The target is a DRBM domain-containing protein from Omphalotaceae, possibly just one domain of it.

Target sequence: MNPILPSPLISTISLSMDEFVHALNNLAQSRHLTVYYSDTHTGTQHAGVWLSIVYINGVEHGRGTGTSRKDAHAAAAKEALRVLELV

Starting nanobody, numbered sequentially along the chain: QVQLVESGGGVVQAGGSLRLSCAASGSTFRSQAMAWYRQAPGNVRRLVAAIRPTGGRANYEDSVRGRFTISRDNAENTVSLQMNSLKPEDTAIYYCNVLVPLRPSRRGDLSWGQGTQVTVSS

Predicted structure:
């Protein structure tokens, strides 16, 4: 097991897509940061694509796409977690 | 007021290079992670690259990884973006700012500079 980034999220457990949103919320709460998602859907309901952009204190920290809002949120949160490791 | 002044933009052919610079004023520059953002026509401003306060380690959006390099000079209070192998898709106004604003807000509480235009022709 490669040592997981000094992120509090990764010790011995791989994160699932659902866990990225939870991890971002927890990190943001501990640092007193505001998390906000902007979700946009394009295409038909059956064949469309979701784009989610996540903002930390009003500044974009990640974005992701998916066939569901949930998957787009998770992809955006994963990127934001990576960016927040710089702080 | 604290100001951020972007420079170094211009018109360049695809495959070319440009180096952007950002002059920051203010005593907290060295304690803040910094970032470059860009806004293409008809789009919202998007994060391009970010660098930690001490320099060195950085993060890049996937479309620029390997082509762009963010760096900082804390003695001169500057942040730079070296852009190589430029593509027409990189055409945008480029802005610098802090990565994480100090005040929690859903809208953000950042003042943005005028930015610097980069135009990449094919």
């Amino acid at each position: 097991m490669n040592p997981i980034l000094p992120s509090p999220l990764i010790s011995t457990i791989s994160l699932s897509m659902d866990e990225f949103v939870h991890a971002l919320n927890n990190l943001a709460q501990s640092r007193h940061l505001t998390v906000y998602y902007s979700d946009t859907h394009t295409g038909t309901q059956h064949a469309g694509v979701w784009l989610s952009i996540v903002y930390i204190n009003g500044v974009e920290h990640g974005r992701g796409t998916g066939t569901s809002r949930k998957d787009a949120h998770a992809a955006a949160a994963k990127e934001a977690l990576r960016v927040l490791e710089l702080v | 007021q604290v100001q951020l002044v972007e420079s170094g933009g211009g018109v360049v052919q695809a495959g070319g290079s440009l180096r952007l610079s950002c002059a920051a004023s203010g005593s907290t520059f060295r304690s803040q992670a910094m970032a470059w953002y860009r806004q293409a026509p008809g789009n919202v401003r998007r994060l391009v690259a970010a660098i930690r306060p001490t320099g060195g380690r950085a993060n890049y959006e996937d479309s620029v990884r390997g082509r762009f390099t963010i760096s900082r000079d804390n003695a001169e209070n500057t942040v730079s973006l070296q852009m190589n192998s430029l593509k027409p898709e990189d055409t945008a106004i480029y802005y610098c700012n802090v990565l994480v604003p100090l005040r929690p807000s859903r809208r953000g509480d950042l003042s943005w500079g005028q930015g610097t235009q980069v135009t990449v022709s094919s």

Every structure and binding outcome here is a prediction from a modeled interface, not a measurement.

## Proline at 99

Does L99P raise, lower or preserve predicted binding? It lowers it. In the starting design, CDR3 residue L99 rests against V83 and L86 on a target helix. Proline gives up both for a contact with the target's V87 and a backbone hydrogen bond to its H61. The pose shifts, and framework residue Y37 loses the target's V59. The short ring probably cannot fill leucine's place on this hydrophobic patch.

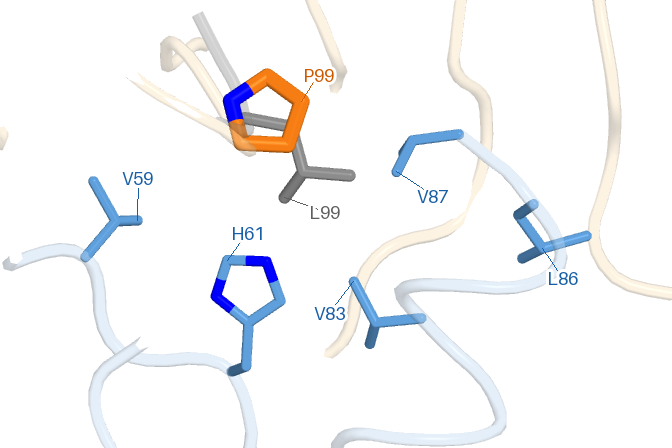
L99P, with the old side chain in gray, the new one in orange, and target residues including V83, L86 and V87 in blue. Each close-up shows one of several predicted models, with close polar atoms joined by dashes; the text follows the consensus of the predictions, so the two can differ.

## Tyrosine at 99, arginine at 101

Should L99Y+P101R be avoided? Yes, predicted binding drops steeply. These CDR3 edits replace the leucine on the target helix and a proline whose backbone hydrogen-bonds to the target's N57. The mutant has no reliable docked structure, so there are no new contacts to read. Extra bulk, new charge or a changed loop shape could each be responsible.

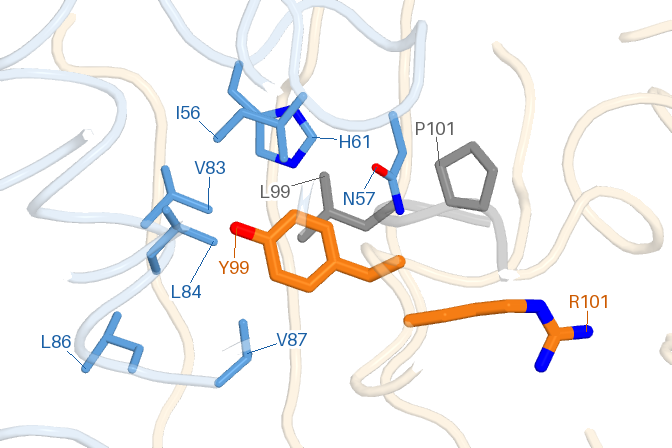
L99Y+P101R near target residues N57, H61, V83 and L86.

## Methionine at 99

Is predicted binding preserved, improved or reduced by L99M? It is greatly reduced, and again no convincing pose emerges. Methionine is hydrophobic and close to leucine in size, but unbranched and more flexible. The target's V83 and L86 may need leucine's particular shape, though there are no contacts to confirm that.

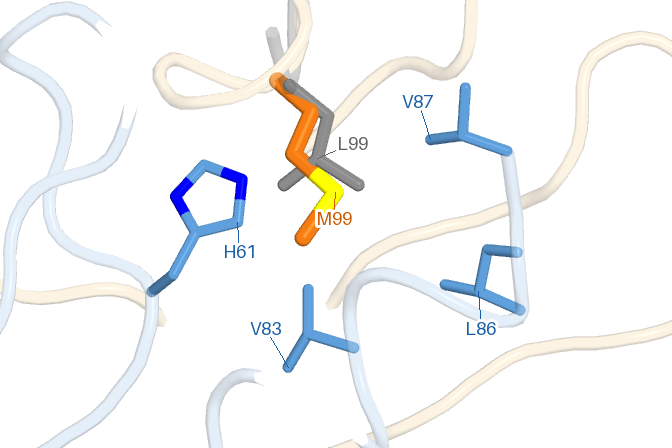
L99M laid onto the earlier design's pose, beside target residues V83 and L86.

## Isoleucine at 100

Will V100I let the binder engage the target more strongly? No, it is predicted to bind about as strongly. In CDR3, V100 touches the target's L33 and L84. Isoleucine keeps L84 but exchanges L33 for H61, which looks like an even trade. The starting design remains the current lead.

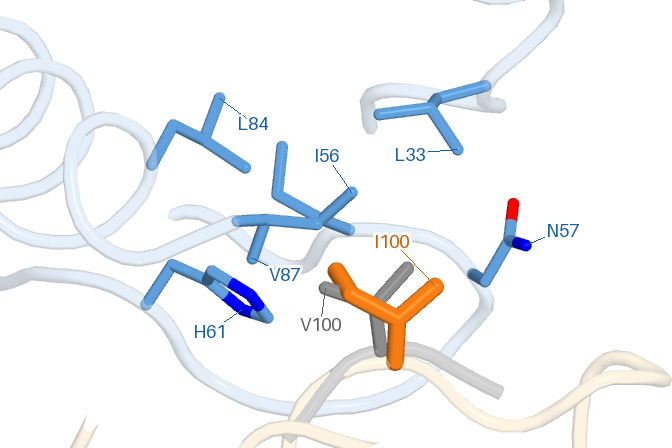
V100I among target residues L33, H61 and L84.

## Serine at 108

Would G108S count as an affinity-maturing edit? Yes, predicted affinity rises. G108, in CDR3, has no lasting contact with the target, whereas serine settles against G58 in a target loop. A glycine on the target leaves room for a small side chain to approach, and serine may also restrain the binder's loop. This mutant becomes the current lead.

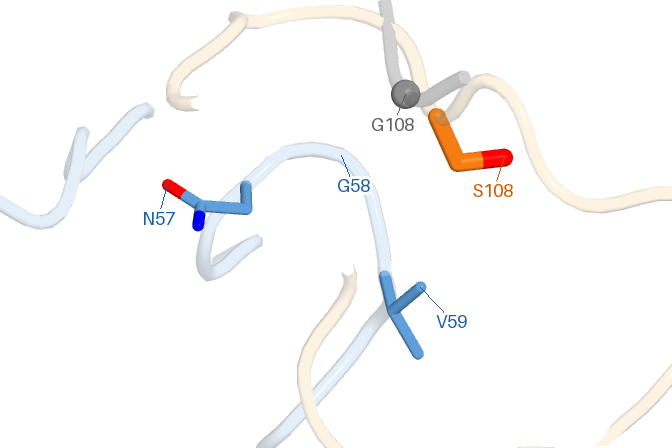
G108S beside target residues N57, G58 and V59.

## Serine at 30, aspartate at 59

How is R30S+N59D expected to bind relative to the current lead? Likely better. Position 30, in CDR1, makes no consistent target contact with either side chain. In CDR2, N59 hydrogen-bonds to the target's R82 and lies against both R82 and V83. Aspartate loses V83 but forms a salt bridge with R82, while the binder's D62 ends up near the like-charged target residue E79.

Pairing an acid with that arginine is a plausible source of the gain, but the edits arrive together, so neither can claim it alone. Both join G108S in the current lead.

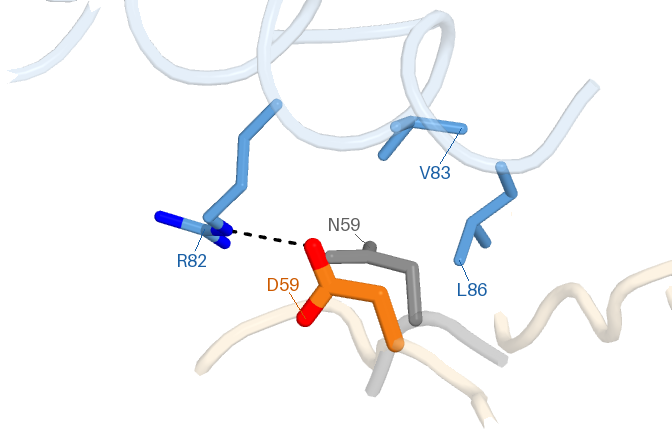
N59D with target residues R82, V83 and L86.

## Proline at 100

Does V100P strengthen, weaken or maintain modeled binding? It strengthens it. In the current lead, V100 only grazes the target's L33 and N57, while proline sits against L33 and L84. The binder's L99 also reaches L84, its A33 meets the target's V87, and its Y60 gains a backbone hydrogen bond to the target's R82. Framework residue Y37 does lose its hold on the target's H61.

Two prolines in a row, at 100 and 101, may fix CDR3 in a shape that suits these hydrophobic residues. V100P is carried forward.

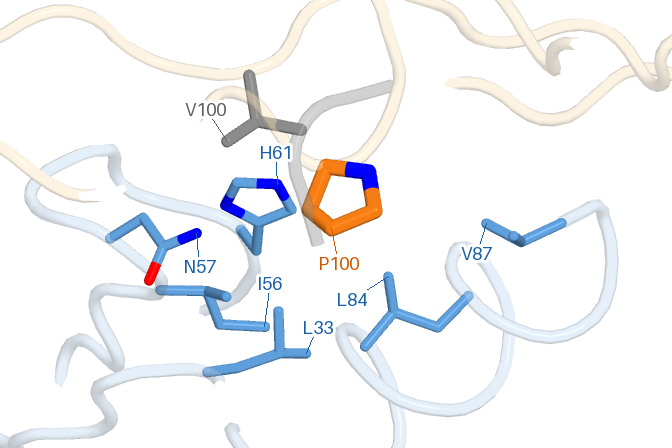
V100P among target residues L33, N57 and L84.

## Glycine at 58

Is A58G an edit to avoid? Not necessarily, as it is predicted to be neutral. CDR2 residue A58 just brushes the target's L86, and glycine makes no stable contact. The binder's R57 also loses L86 and its salt bridge with the target's E85, and L99 slips off the target's L84. The contacts don't explain why these losses cost so little. The current lead keeps its alanine.

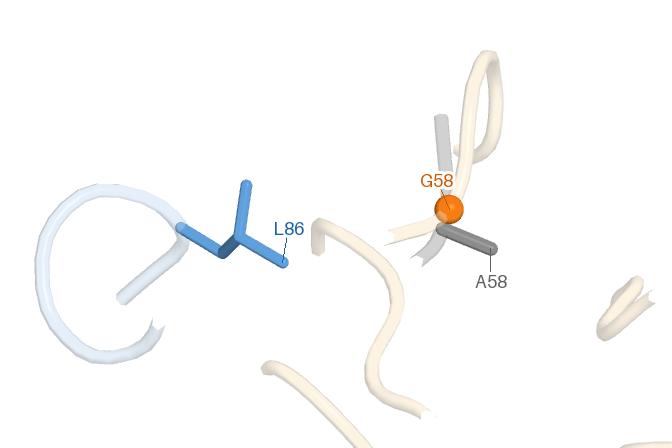
A58G beside target residue L86.

## Lysine at 99

Is modeled binding preserved, improved or reduced following L99K? It is sharply reduced. The binder's L99 now nestles among the target's V83, L84 and V87, and with lysine there is no dependable pose. Burying a charge there would be costly. Since uncharged methionine also fared badly, though, losing leucine's shape may matter just as much.

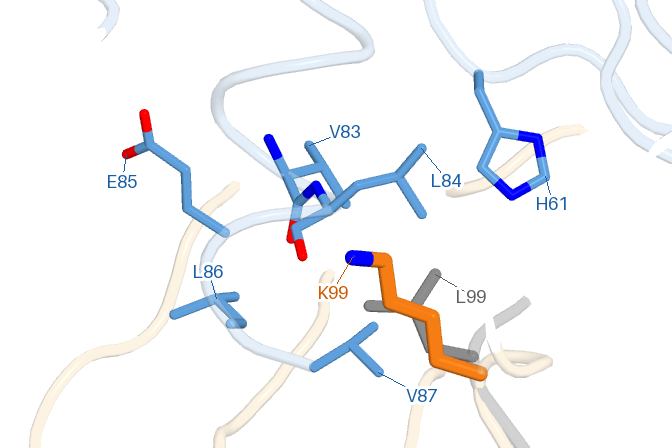
L99K laid onto the earlier design's pose, near target residues V83, L84 and V87.

## Leucine at 53, tyrosine at 57

Will P53L+R57Y give the binder a stronger grip? No, a weaker one is predicted. Both edits lie in CDR2. P53 lightly touches the target's L86, and leucine finds no regular partner. Tyrosine keeps R57's contact with L86 but cannot form its salt bridge to the target's E85. Meanwhile the binder's Q32 replaces its A33 against the target's V87, and L99 picks up L86.

The salt bridge is a doubtful culprit, since A58G lost it at little cost. Added bulk or an altered loop could matter, but the two edits cannot be separated.

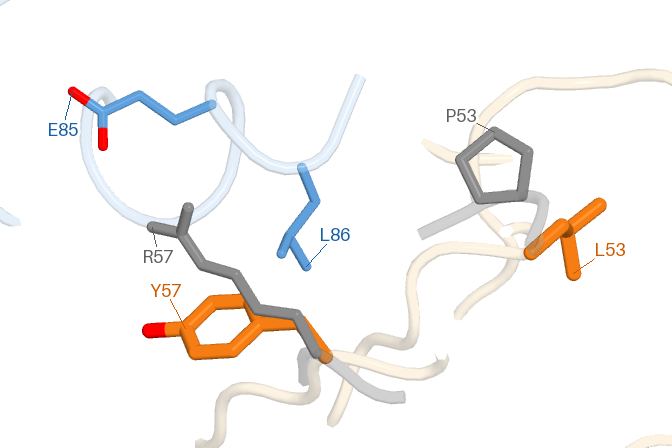
P53L+R57Y near target residues E85 and L86.

## Leucines at 57 and 101

Would R57L+P101L mature affinity? No, it erodes predicted affinity badly. Leucine at binder position 57 keeps the target's L86 and drops the E85 salt bridge. The larger change is in CDR3, where P101 lies on the target's V59 and H61 and hydrogen-bonds through its backbone to N57. Leucine loses all of that and only skims the target's R31 and L33.

The binder's L99 and P100 both lose the target's L84, and P100 loses L33 as well. Y37 regains the target's H61, evidently without making up the difference. This pattern points toward P101L, though the pair cannot prove it.

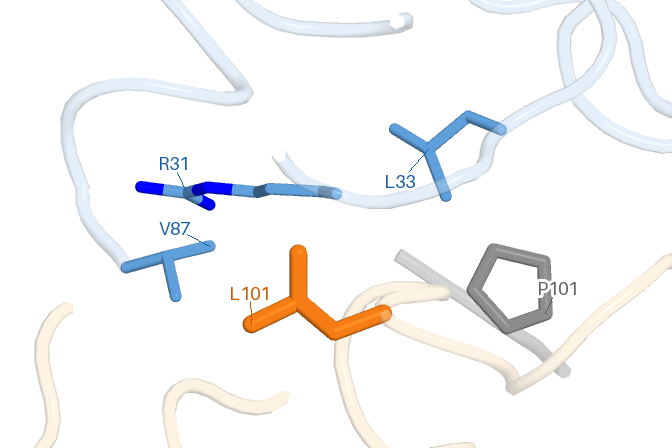
P101L with the old binder laid onto the new pose, near target residues R31, L33 and V87.

## Glycine at 57

What is the expected outcome of R57G relative to the current lead? Likely comparable binding. Removing the side chain ends the salt bridge with the target's E85 and leaves only a faint contact with its L86. The binder's R52 gains a hydrogen bond to the E85 backbone, which may compensate. The salt bridge looks dispensable, but with no gain, the current lead retains R57.

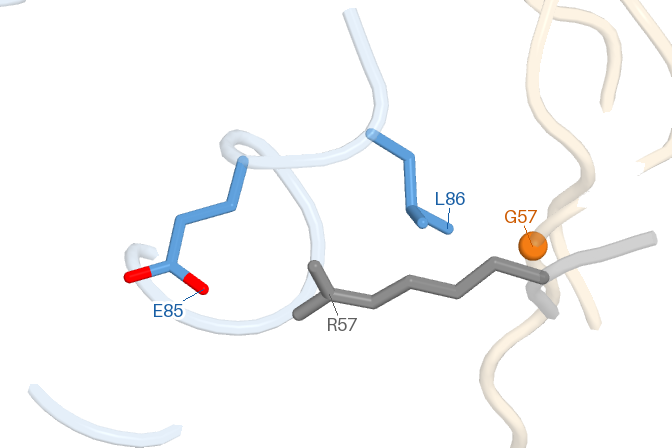
R57G beside target residues E85 and L86.

## Valine at 51

Does I51V raise, lower or preserve predicted binding? It preserves it. Isoleucine and valine alike make only glancing contact with the target's L86 from this CDR2 position. Trimming one carbon from so marginal a contact seems to change little, and the current lead stays as it is.

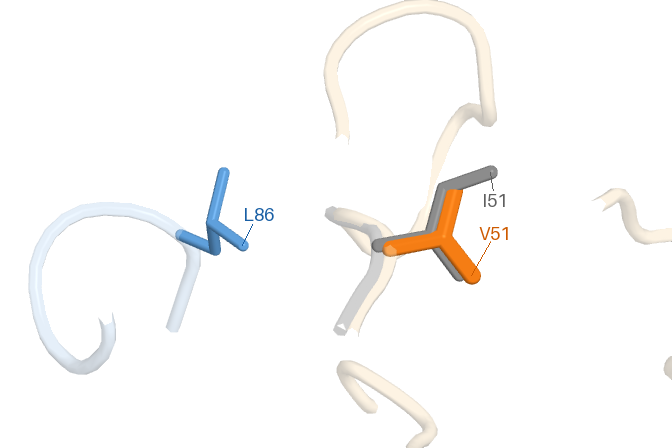
I51V near target residue L86.

## Glycine at 59

Should D59G be avoided? Yes, modeled binding falls a long way. The binder's D59 both leans on the target's R82 and pairs with its charge, while glycine merely brushes the target's L86. The Y60 backbone hydrogen bond to R82 disappears too, as does the binder's R57 salt bridge with E85. Aspartate appears to anchor this stretch of the binder to the target helix, though glycine's flexibility could add to the loss.

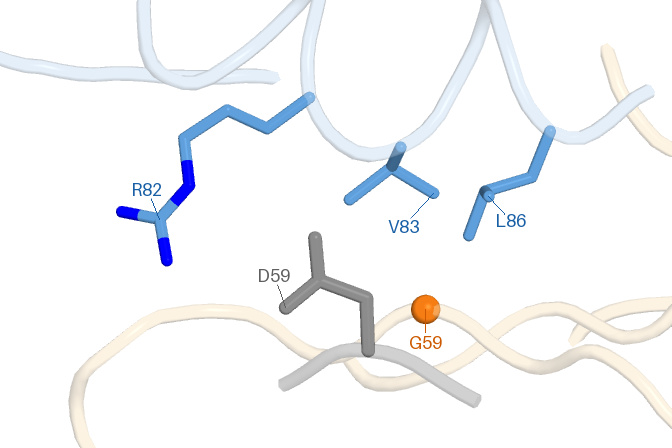
D59G with target residues R82, V83 and L86.

## Glycine at 58, serine at 59

Is predicted binding preserved, improved or reduced with A58G+D59S? It is heavily reduced. Glycine gives up A58's slight contact with the target's L86, and serine rests on L86 instead of pairing with the target's R82. The binder's R57 loses E85 and L86, just as it did with A58G alone.

Because that single edit was neutral, D59S is the likelier cause. Serine is polar, but it is short and uncharged, and seems unable to stand in for aspartate.

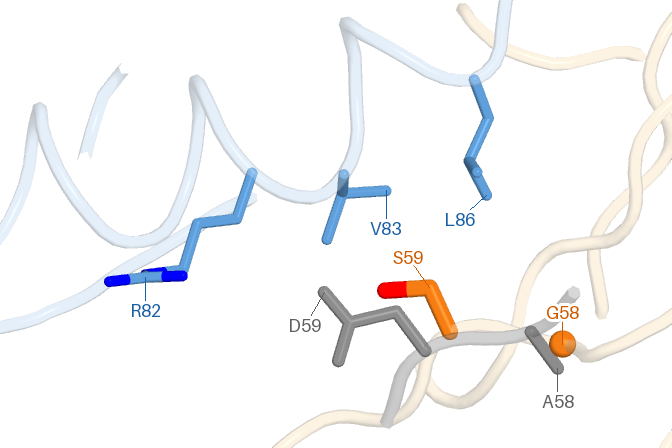
A58G+D59S near target residues R82, V83 and L86.

## Isoleucine at 101

Will P101I help the binder hold the target more tightly? No, it is predicted to bind far less tightly. Isoleucine keeps the backbone hydrogen bond to the target's N57 but loses proline's contacts with V59 and H61. The binder's R45, P100 and R103 also come away from the target's V59, L84 and N57, respectively.

So the hydrogen bond alone seems insufficient. Proline's ring probably both fits the target strand and shapes CDR3, which would also account for the mutants carrying leucine or arginine here.

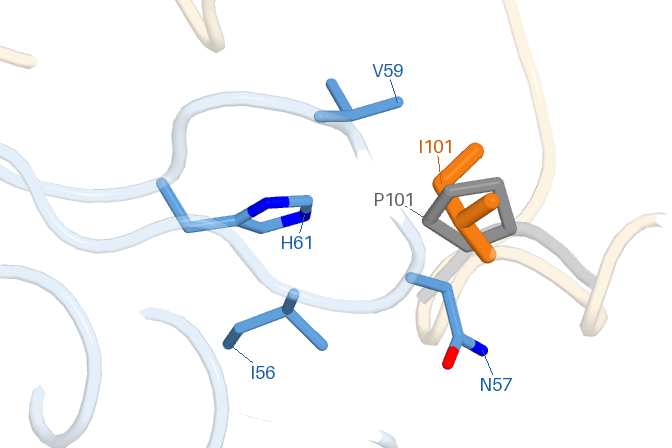
P101I beside target residues N57, V59 and H61.

## Histidine at 100

Would P100H qualify as affinity maturation? No, predicted affinity falls sharply. The binder's P100 fits against the target's L33 and L84, but histidine leaves both and touches V87 instead. Next door, P101 loses the target's V59 and H61, and Y60 loses its backbone hydrogen bond to the target's R82. Valine and isoleucine were tolerated here, so histidine's larger, more polar ring may be a poor fit, on top of losing proline's rigidity.

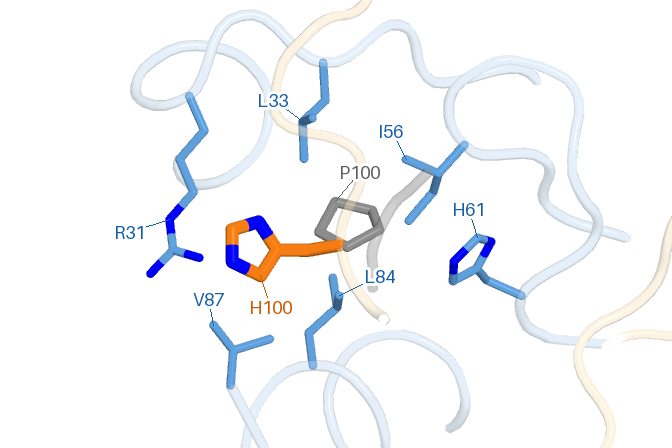
P100H among target residues L33, H61, L84 and V87.

## What this target wants

The best design carries R30S+N59D+V100P+G108S. It is predicted to bind far better than the starting nanobody, with a confidently modeled interface.

Final sequence: QVQLVESGGGVVQAGGSLRLSCAASGSTFSSQAMAWYRQAPGNVRRLVAAIRPTGGRADYEDSVRGRFTISRDNAENTVSLQMNSLKPEDTAIYYCNVLPPLRPSRRSDLSWGQGTQVTVSS

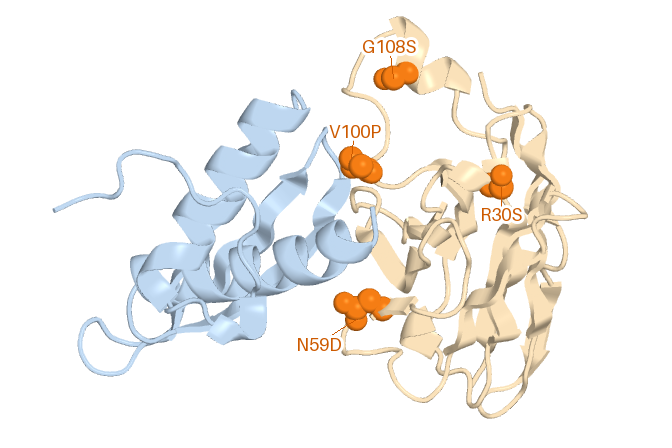
The final complex, with the target in pale blue, the binder in pale orange and side chains that differ from the start as orange spheres.

Above all, the predictions favor a compact, hydrophobic leucine-proline-proline run in CDR3. L99 covers the target's V83, L84 and V87, P100 meets L33 and L84, and P101 lies on V59 and H61 while hydrogen-bonding to N57. They also favor an aspartate at binder position 59, facing the target's R82. Serine beats glycine at 108, although its contact with the target's G58 does not persist in the final model. The contribution of serine at 30 is unresolved.

The framework supports these contacts. The binder's R45 and L47 make backbone hydrogen bonds with the target's E60, R46 forms a salt bridge with it, and Y37 and W112 rest on the target's V59. None of these positions was edited, so their preferences are untested.

Binder positions 51, 57 and 58 tolerate the smaller residues tried singly, with no predicted gain. The models argue against replacing L99 or P101, even with other hydrophobic residues, against histidine at 100, and against shrinking D59 to glycine or serine.